The site on this dirigent-like protein from Geodermatophilaceae sets nonpolar side chains among loops rich in acidic residues, glycine and proline. A binder has to cover the nonpolar surface while satisfying the charges and exposed backbone around it.

Target sequence: MRRIAVLSACVLAGGLLGPSTALASQEGGDHDYRWIGVEDQFAIVLPNGETFTEDEEPTAGEEEAPPIGTRLFVSEVLYETEDGRTRGGEVGRIHVECTFQAVALNVLCDIAFVLDDGSQLHGTAAIDFSTQGTTEPLQVDIAVTGGTNDFFGATGEVSRLDISPTGGENAETVALYETNLVLAHEK

Starting binder sequence: DEEAKYLLRQQAPRFRFGPFMSEDYLREKLELFKKELGADDEDVQYFEKRVNRIIEKKKKKKQ

Structure prediction before any mutation:
Amino acid sequence: MRRIAVLSACVLAGGLLGPSTALASQEGGDHDYRWIGVEDQFAIVLPNGETFTEDEEPTAGEEEAPPIGTRLFVSEVLYETEDGRTRGGEVGRIHVECTFQAVALNVLCDIAFVLDDGSQLHGTAAIDFSTQGTTEPLQVDIAVTGGTNDFFGATGEVSRLDISPTGGENAETVALYETNLVLAHEK
Amino acid sequence: DEEAKYLLRQQAPRFRFGPFMSEDYLREKLELFKKELGADDEDVQYFEKRVNRIIEKKKKKKQ
Repeated sequence: MRRIAVLSACVLAGGLLGPSTALASQEGGDHDYRWIGVEDQFAIVLPNGETFTEDEEPTAGEEEAPPIGTRLFVSEVLYETEDGRTRGGEVGRIHVECTFQAVALNVLCDIAFVLDDGSQLHGTAAIDFSTQGTTEPLQVDIAVTGGTNDFFGATGEVSRLDISPTGGENAETVALYETNLVLAHEK
Repeated sequence: DEEAKYLLRQQAPRFRFGPFMSEDYLREKLELFKKELGADDEDVQYFEKRVNRIIEKKKKKKQ
């Protein structure tokens, strides 16, 4: 059984307040989407090919971070959401691949949102895991690099806010995604 | 403040890079959580169990 894939006993009512909430409320057109992502797969792959899907001791010795070139793979199920808190219908998946950099706990990520209708939205982000959740909300701004079908010619950003519940080992890893896009046919 | 404490409770059960971190780093992180949240906090207790397991595995590997 995977210890990272956990059941949530608690869901935040009302979401987080503060600067990240204000960013999520920026004006957008009819193409601004809100999705909830729930992680159901991950793997960590070391430069030597060693692969981990749960808490295991790596063969690498005492390091301050995963070695440079380590890759993190994450997949999530995407749901529609009307209120930013409640999961609606399943609409697709997210696939994320991040590569650890020479700066400890810093990664560069490629992100693909793959909707069930075949539309794709692609982006990139840099994340510093050393500052995760200690003094500010963990929020990632994903730079849109393009899209297909409904997202053809997309530019803009997708905001990712960690909305994972508290409550120990069984809590799910959950995120709120909010797009702020400009599409090719709107330019 | 309470938002910062909530964020620490959110982080503790999901810190997946612990096996890669030094023993000193892990102990410092654990002491931070204990100081800010209290040693009897449910998420801190879970994190402490993980840290202790990780450190024990590191010691056995050195043998």

The starting minibinder, which has three helices and a loop after the first, is the initial template. Each mutant is compared with the current template and replaces it only if it does better. Edited positions are always the binder's. All structures and effects come from computed predictions of the interface, and none is measured.

## Mutant 1

Lysine in place of Arg14 and histidine in place of Phe20 are predicted to strongly disfavor binding. The mutant has no reliable pose. In the template, Arg14 hydrogen-bonds to the backbone of target Pro165 and Glu172, while Phe20 lies against target Ile44, Leu46, Pro58, Ala65, Pro66 and Pro67. Polar histidine plausibly suits that nonpolar patch poorly, though either edit could be responsible.

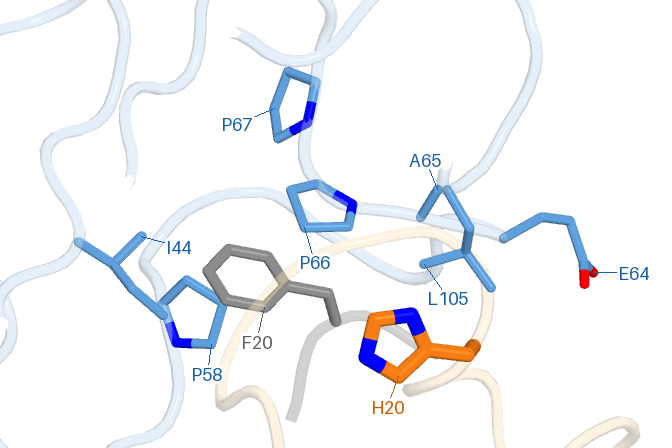
Histidine in place of Phe20, overlaid on the template's pose near target Ile44, Pro58 and Pro66, with the old side chain gray, the new orange and target residues blue. In every panel, a dashed line is a polar contact in that particular model; the text follows the consensus of the predictions, so the two can differ.

## Mutant 2

With serine in place of Leu8 and histidine in place of Arg9, the modelled complex seems more loosely bound. The original first-helix residues rest on target Thr134 and Thr166, respectively. Shorter replacements may cover these threonines less well, but the mutant's placement is too uncertain to tell.

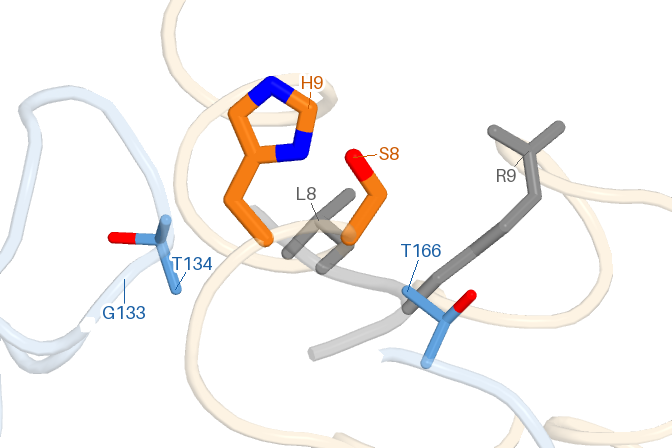
Ser8 and His9, overlaid on the template's pose near target Thr134 and Thr166.

## Mutant 3

The mutant with glycine in place of Pro19 and leucine in place of Ile54 is predicted to bind more strongly. Loop residue 19 trades contact with target Pro58 for a backbone hydrogen bond to target Ala60, perhaps helped by glycine's flexibility. On the third helix, Leu54 settles against target Glu57, which isoleucine only grazed. Both edits enter the template.

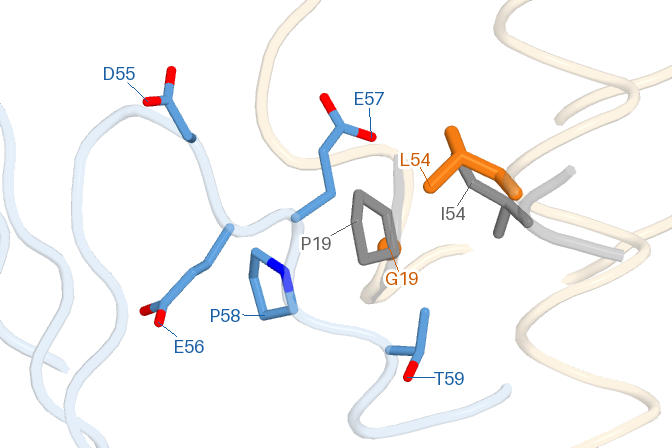
Gly19 and Leu54 with target residues Asp55 to Thr59.

## Mutant 4

Threonine in place of Arg16, glutamate in place of Met21, valine in place of Arg50 and arginine in place of Lys61 are expected to disfavor binding heavily. No dependable pose emerges. The edits remove the arginines that pair with target Glu39 and Glu57, and put an acid where methionine met target Glu64 and Leu105. A poorer charge match is a likely explanation.

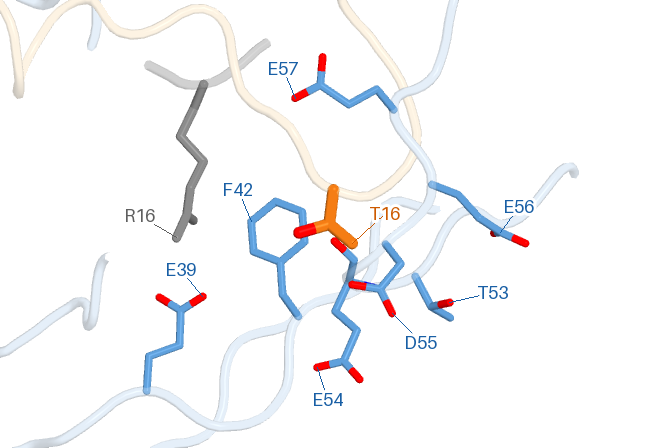
Thr16, overlaid on the template's pose near target Glu39 and Phe42.

## Mutant 5

With asparagine in place of Gln11, tyrosine in place of Phe15, and proline in place of both Gly19 and Met21, the predicted complex seems far more loosely bound. Its arrangement is unresolved. In the template, Gln11 and Phe15 meet the target around Gln132. Proline cannot donate a backbone hydrogen bond, and adding two may distort the binder's loop.

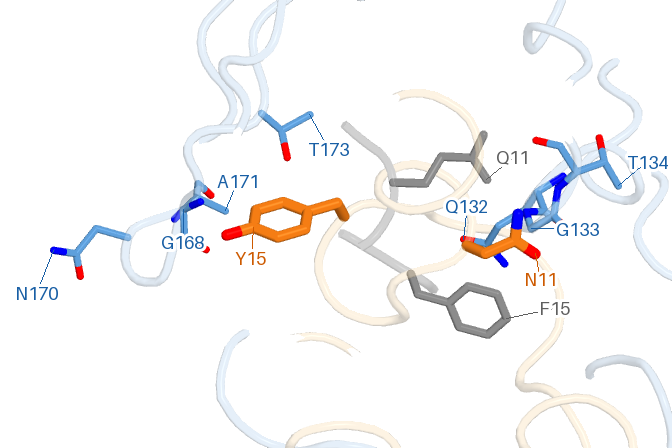
Tyr15 and Asn11, overlaid on the template's pose near target Gln132 to Thr134.

## Mutant 6

The mutant with asparagine in place of Gln11 and proline in place of Glu42 is predicted to bind much less strongly. Gln11 hydrogen-bonds to the backbone of target Gly133 and Thr134, which the shorter asparagine only brushes in this setting. Position 42 has no stable contact before or after, so the contacts leave its part unexplained.

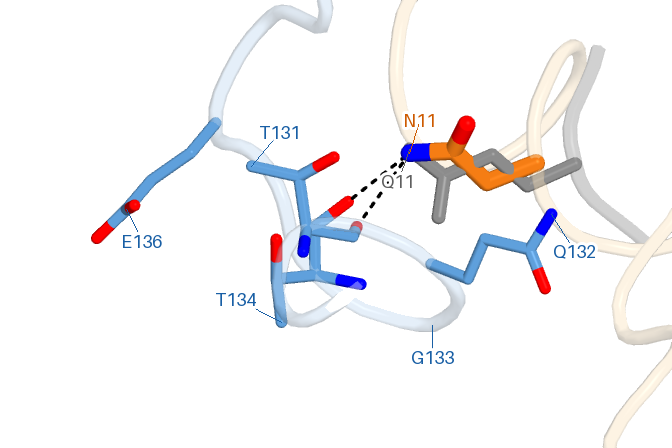
Asn11 with target Gln132, Gly133 and Thr134.

## Mutant 7

Serine in place of Met21 and tyrosine in place of Leu54 are computed to sharply disfavor binding. The binder finds no convincing position. Serine is probably too small and polar to replace methionine against target Leu105, and tyrosine brings extra bulk beside target Glu57.

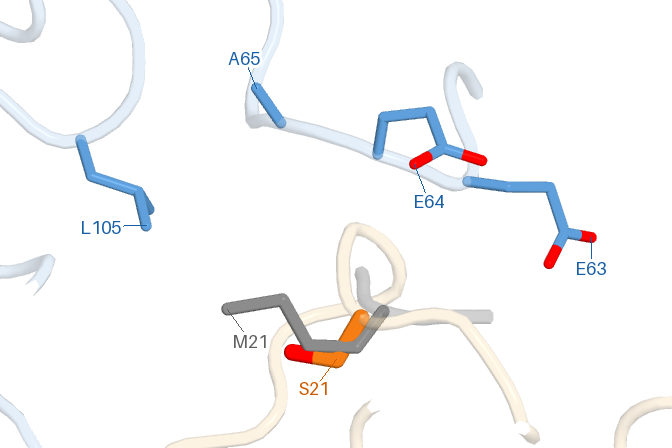
Ser21 with target Glu64 and Leu105.

## Mutant 8

With isoleucine in place of Leu7, asparagine in place of both Gln11 and Pro13, and arginine in place of Lys58, the modelled complex seems more tightly bound. Ile7 keeps contact with target Pro137, and Asn11 now hydrogen-bonds to the backbone of target Thr134, so its effect appears to depend on context. Asn13 adds a bond to the backbone of target Gly168, which proline's side chain cannot make. Arg58 lies along target Thr59 and Gly61. All four edits are carried forward, with none individually credited.

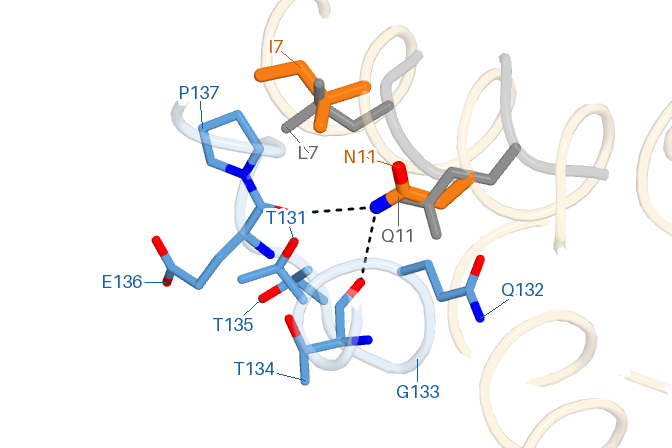
Asn11 and Ile7 with target Gln132, Thr134 and Pro137.

## Mutant 9

The mutant with arginine in place of Gln10, leucine in place of Phe17, glycine in place of Phe20 and asparagine in place of Leu54 is expected to bind far less strongly. It yields no trustworthy pose. Phe17 normally contacts target Ile44, Pro66, Leu72, Phe100 and Phe129, so removing both rings probably uncovers much of the nonpolar site. The glutamine that bonded to the backbone of target Asp162 and Ser164 is also gone.

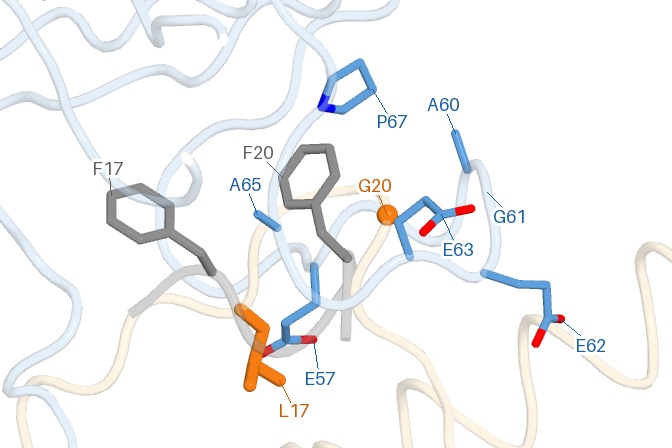
Gly20 and Leu17 with target Glu63, Ala65 and Pro67.

## Mutant 10

Proline in place of both Phe15 and Gly19, within the binding loop, is predicted to disfavor binding. Pro19 gains contact with target Glu57 and Pro58, but Pro15 scarcely reaches target Gln132, where phenylalanine rested. Binder Phe20 also loses target Ala65, suggesting that the stiffer loop fits less well.

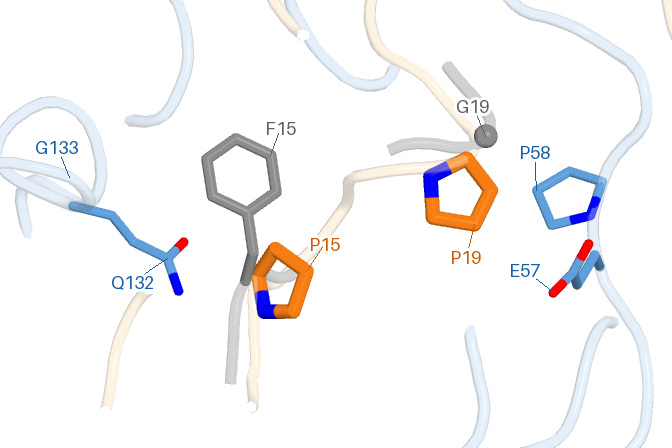
Pro19 and Pro15 with target Glu57, Pro58 and Gln132.

## Mutant 11

With leucine in place of Ile7, proline in place of both Asn13 and Gly19, and lysine in place of Arg58, the computed complex seems more loosely bound. These reversions give Lys58 a salt bridge to target Glu57. However, position 13 loses its hydrogen bond to target Gly168, and binder Asn11 and Arg16 lose theirs to target Thr134 and Gln132. Those losses may outweigh the gains.

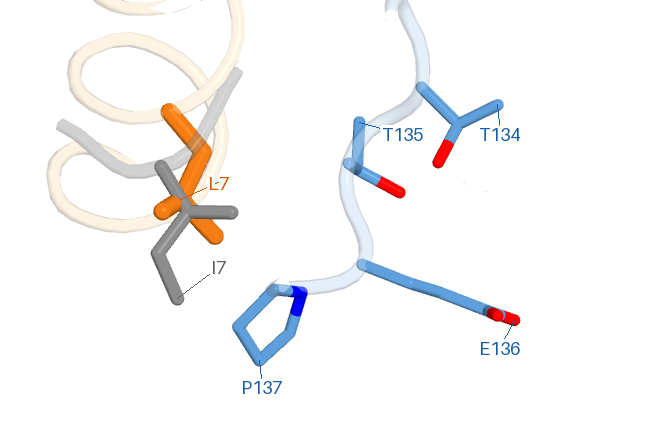
Leu7 with target Glu136 and Pro137.

## Mutant 12

The mutant with glutamine in place of Arg14 and proline in place of Glu42 is predicted to bind more strongly. Gln14 keeps arginine's hydrogen bond to target Thr173, adds one to the backbone of target Glu172 and contacts target Ser164. Pro42 rests on target Gly167, as glutamate did, and removes a negative charge near an acidic loop. Because Pro42 also appears in mutant 6, it evidently does not guarantee a gain. Both edits join the template.

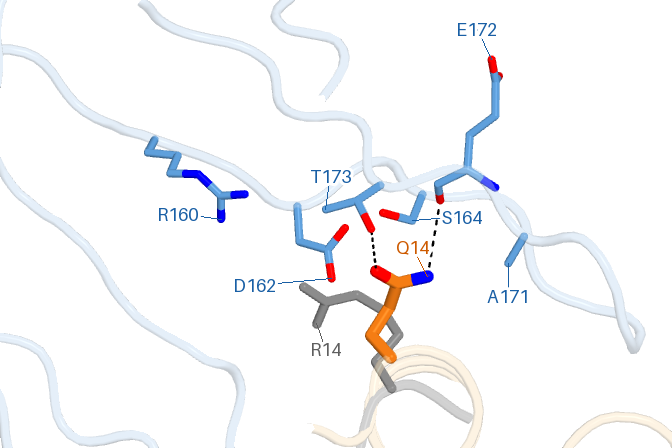
Gln14 with target Ser164, Glu172 and Thr173.

## Mutant 13

Leucine in place of both Gly18 and Ile55 has a roughly neutral influence on predicted binding. Leu18 lies against target Asp55 and forms a backbone hydrogen bond with it, while position 55 of the binder still has no lasting contact. The new contacts bring no evident benefit, and the template stands.

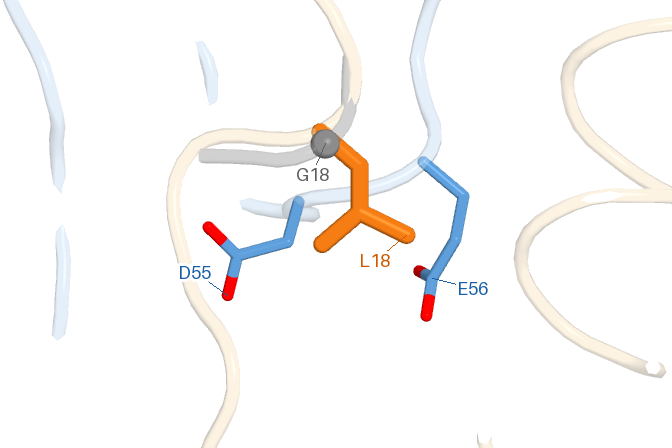
Leu18 with target Asp55 and Glu56.

## Mutant 14

With lysine in place of Glu3, valine in place of Arg16, tyrosine in place of Phe17 and alanine in place of Arg53, the modelled complex seems much more loosely bound. Val16 cannot keep the salt bridge to target Glu39. Tyr17 hydrogen-bonds to the backbone of target Phe129 but leaves target Ile44, Leu72 and Phe100. Positions 3 and 53 make no steady contact, so the loop edits are the likelier cause.

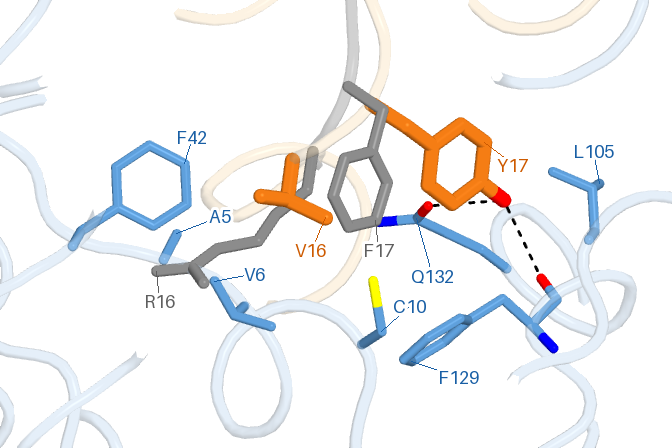
Tyr17 and Val16 with target Ala5, Val6, Phe129 and Gln132.

## Mutant 15

The mutant with leucine in place of Ile7, arginine in place of Asn13, asparagine in place of Gln14 and phenylalanine in place of Leu32 is expected to bind less strongly. Arg13 and Phe32 gain contacts, but Leu7 pulls back from target Pro137. Asn14 bonds to target Ser164 instead of Glu172 and Thr173, possibly because it lacks glutamine's reach.

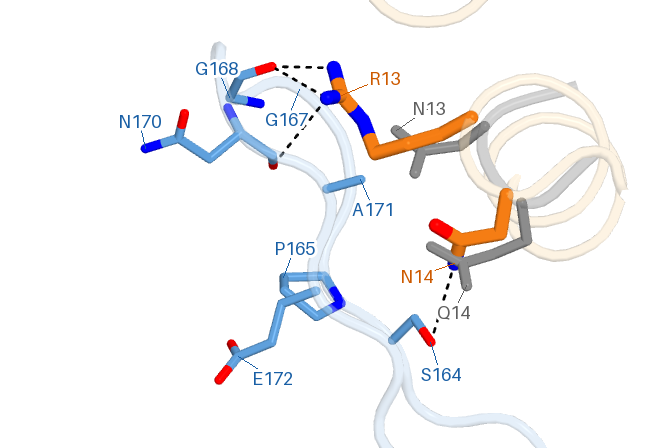
Asn14 and Arg13 with target Ser164, Gly168 and Asn170.

## Mutant 16

Leucine in place of Gly18 and lysine in place of Arg53 leave predicted binding about the same. Leu18 again engages target Asp55, Lys53 meets target Glu56, and binder Arg50 and Lys57 gain salt bridges. The contacts do not explain the lack of benefit, though exposed salt bridges often contribute little. Neither edit is kept.

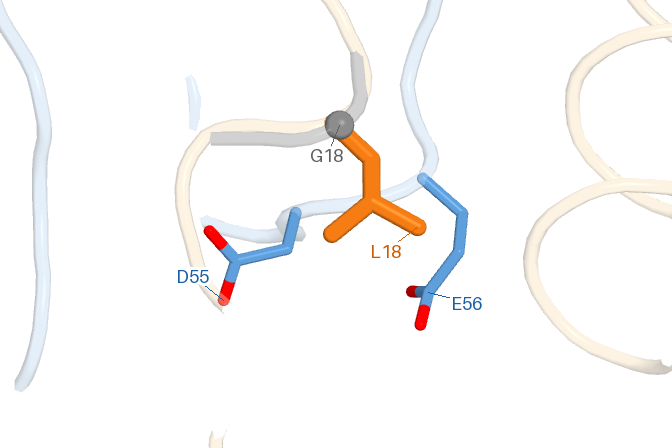
Leu18 beside target Asp55 and Glu56.

## Mutant 17

With isoleucine in place of Leu8, leucine in place of both Phe15 and Arg16, and arginine in place of Lys29, the predicted complex seems far more loosely bound. Ile8 holds target Thr135, and Arg29 gains bonds to the backbone of target Gln132 and Gly133. Leu15 only skims target Gln132, however, and Leu16 gives up target Glu39 and Phe42. Every mutant lacking Arg16 fares much worse, suggesting that its salt bridge matters.

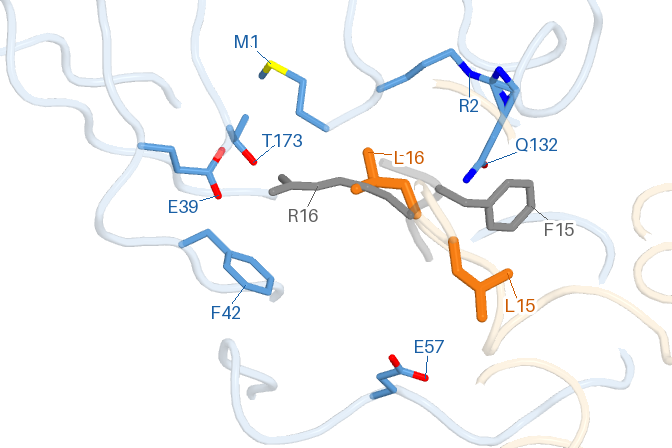
Leu16 and Leu15 with target Glu39, Phe42 and Gln132.

## The resulting design

Mutant 12, combining the edits of mutants 3, 8 and 12, is the best design. It has a confidently modelled interface and is predicted to bind far better than the starting binder.

Final binder sequence: DEEAKYILRQNANQFRFGGFMSEDYLREKLELFKKELGADDPDVQYFEKRVNRLIEKRKKKKQ

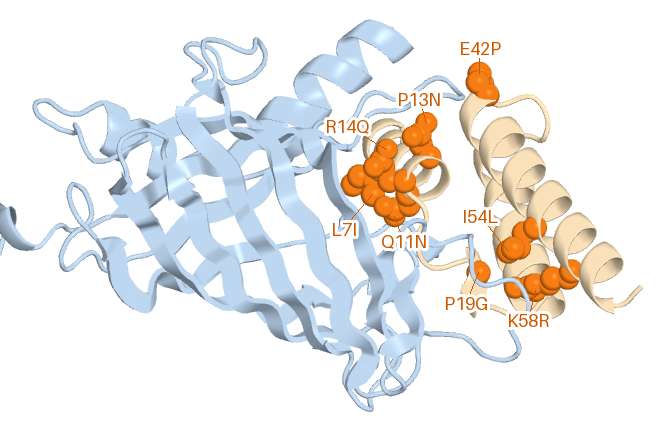
The final complex, with the target pale blue, the binder pale orange and side chains that differ from the start as orange spheres.

The predictions favor a binder loop with phenylalanines at 17 and 20 on the target's nonpolar patch, arginine at 16 beside target Glu39, and methionine at 21 against target Leu105. Phenylalanine at 15 and flexible glycine at 19 complete the preferred loop. On the first helix, they favor aliphatic residues at 7 and 8, and neutral amides at 10, 11, 13 and 14 that hydrogen-bond to the target's backbone. Pro42, Leu54 and Arg58 accompany gains on the third helix.

The predictions argue against smaller or more polar replacements for the loop's nonpolar residues, loss of the charge at 16, and added loop prolines. Extra contacts around target Asp55 and Glu56 offer little. Since every mutant combines edits, these preferences for single positions remain inferences.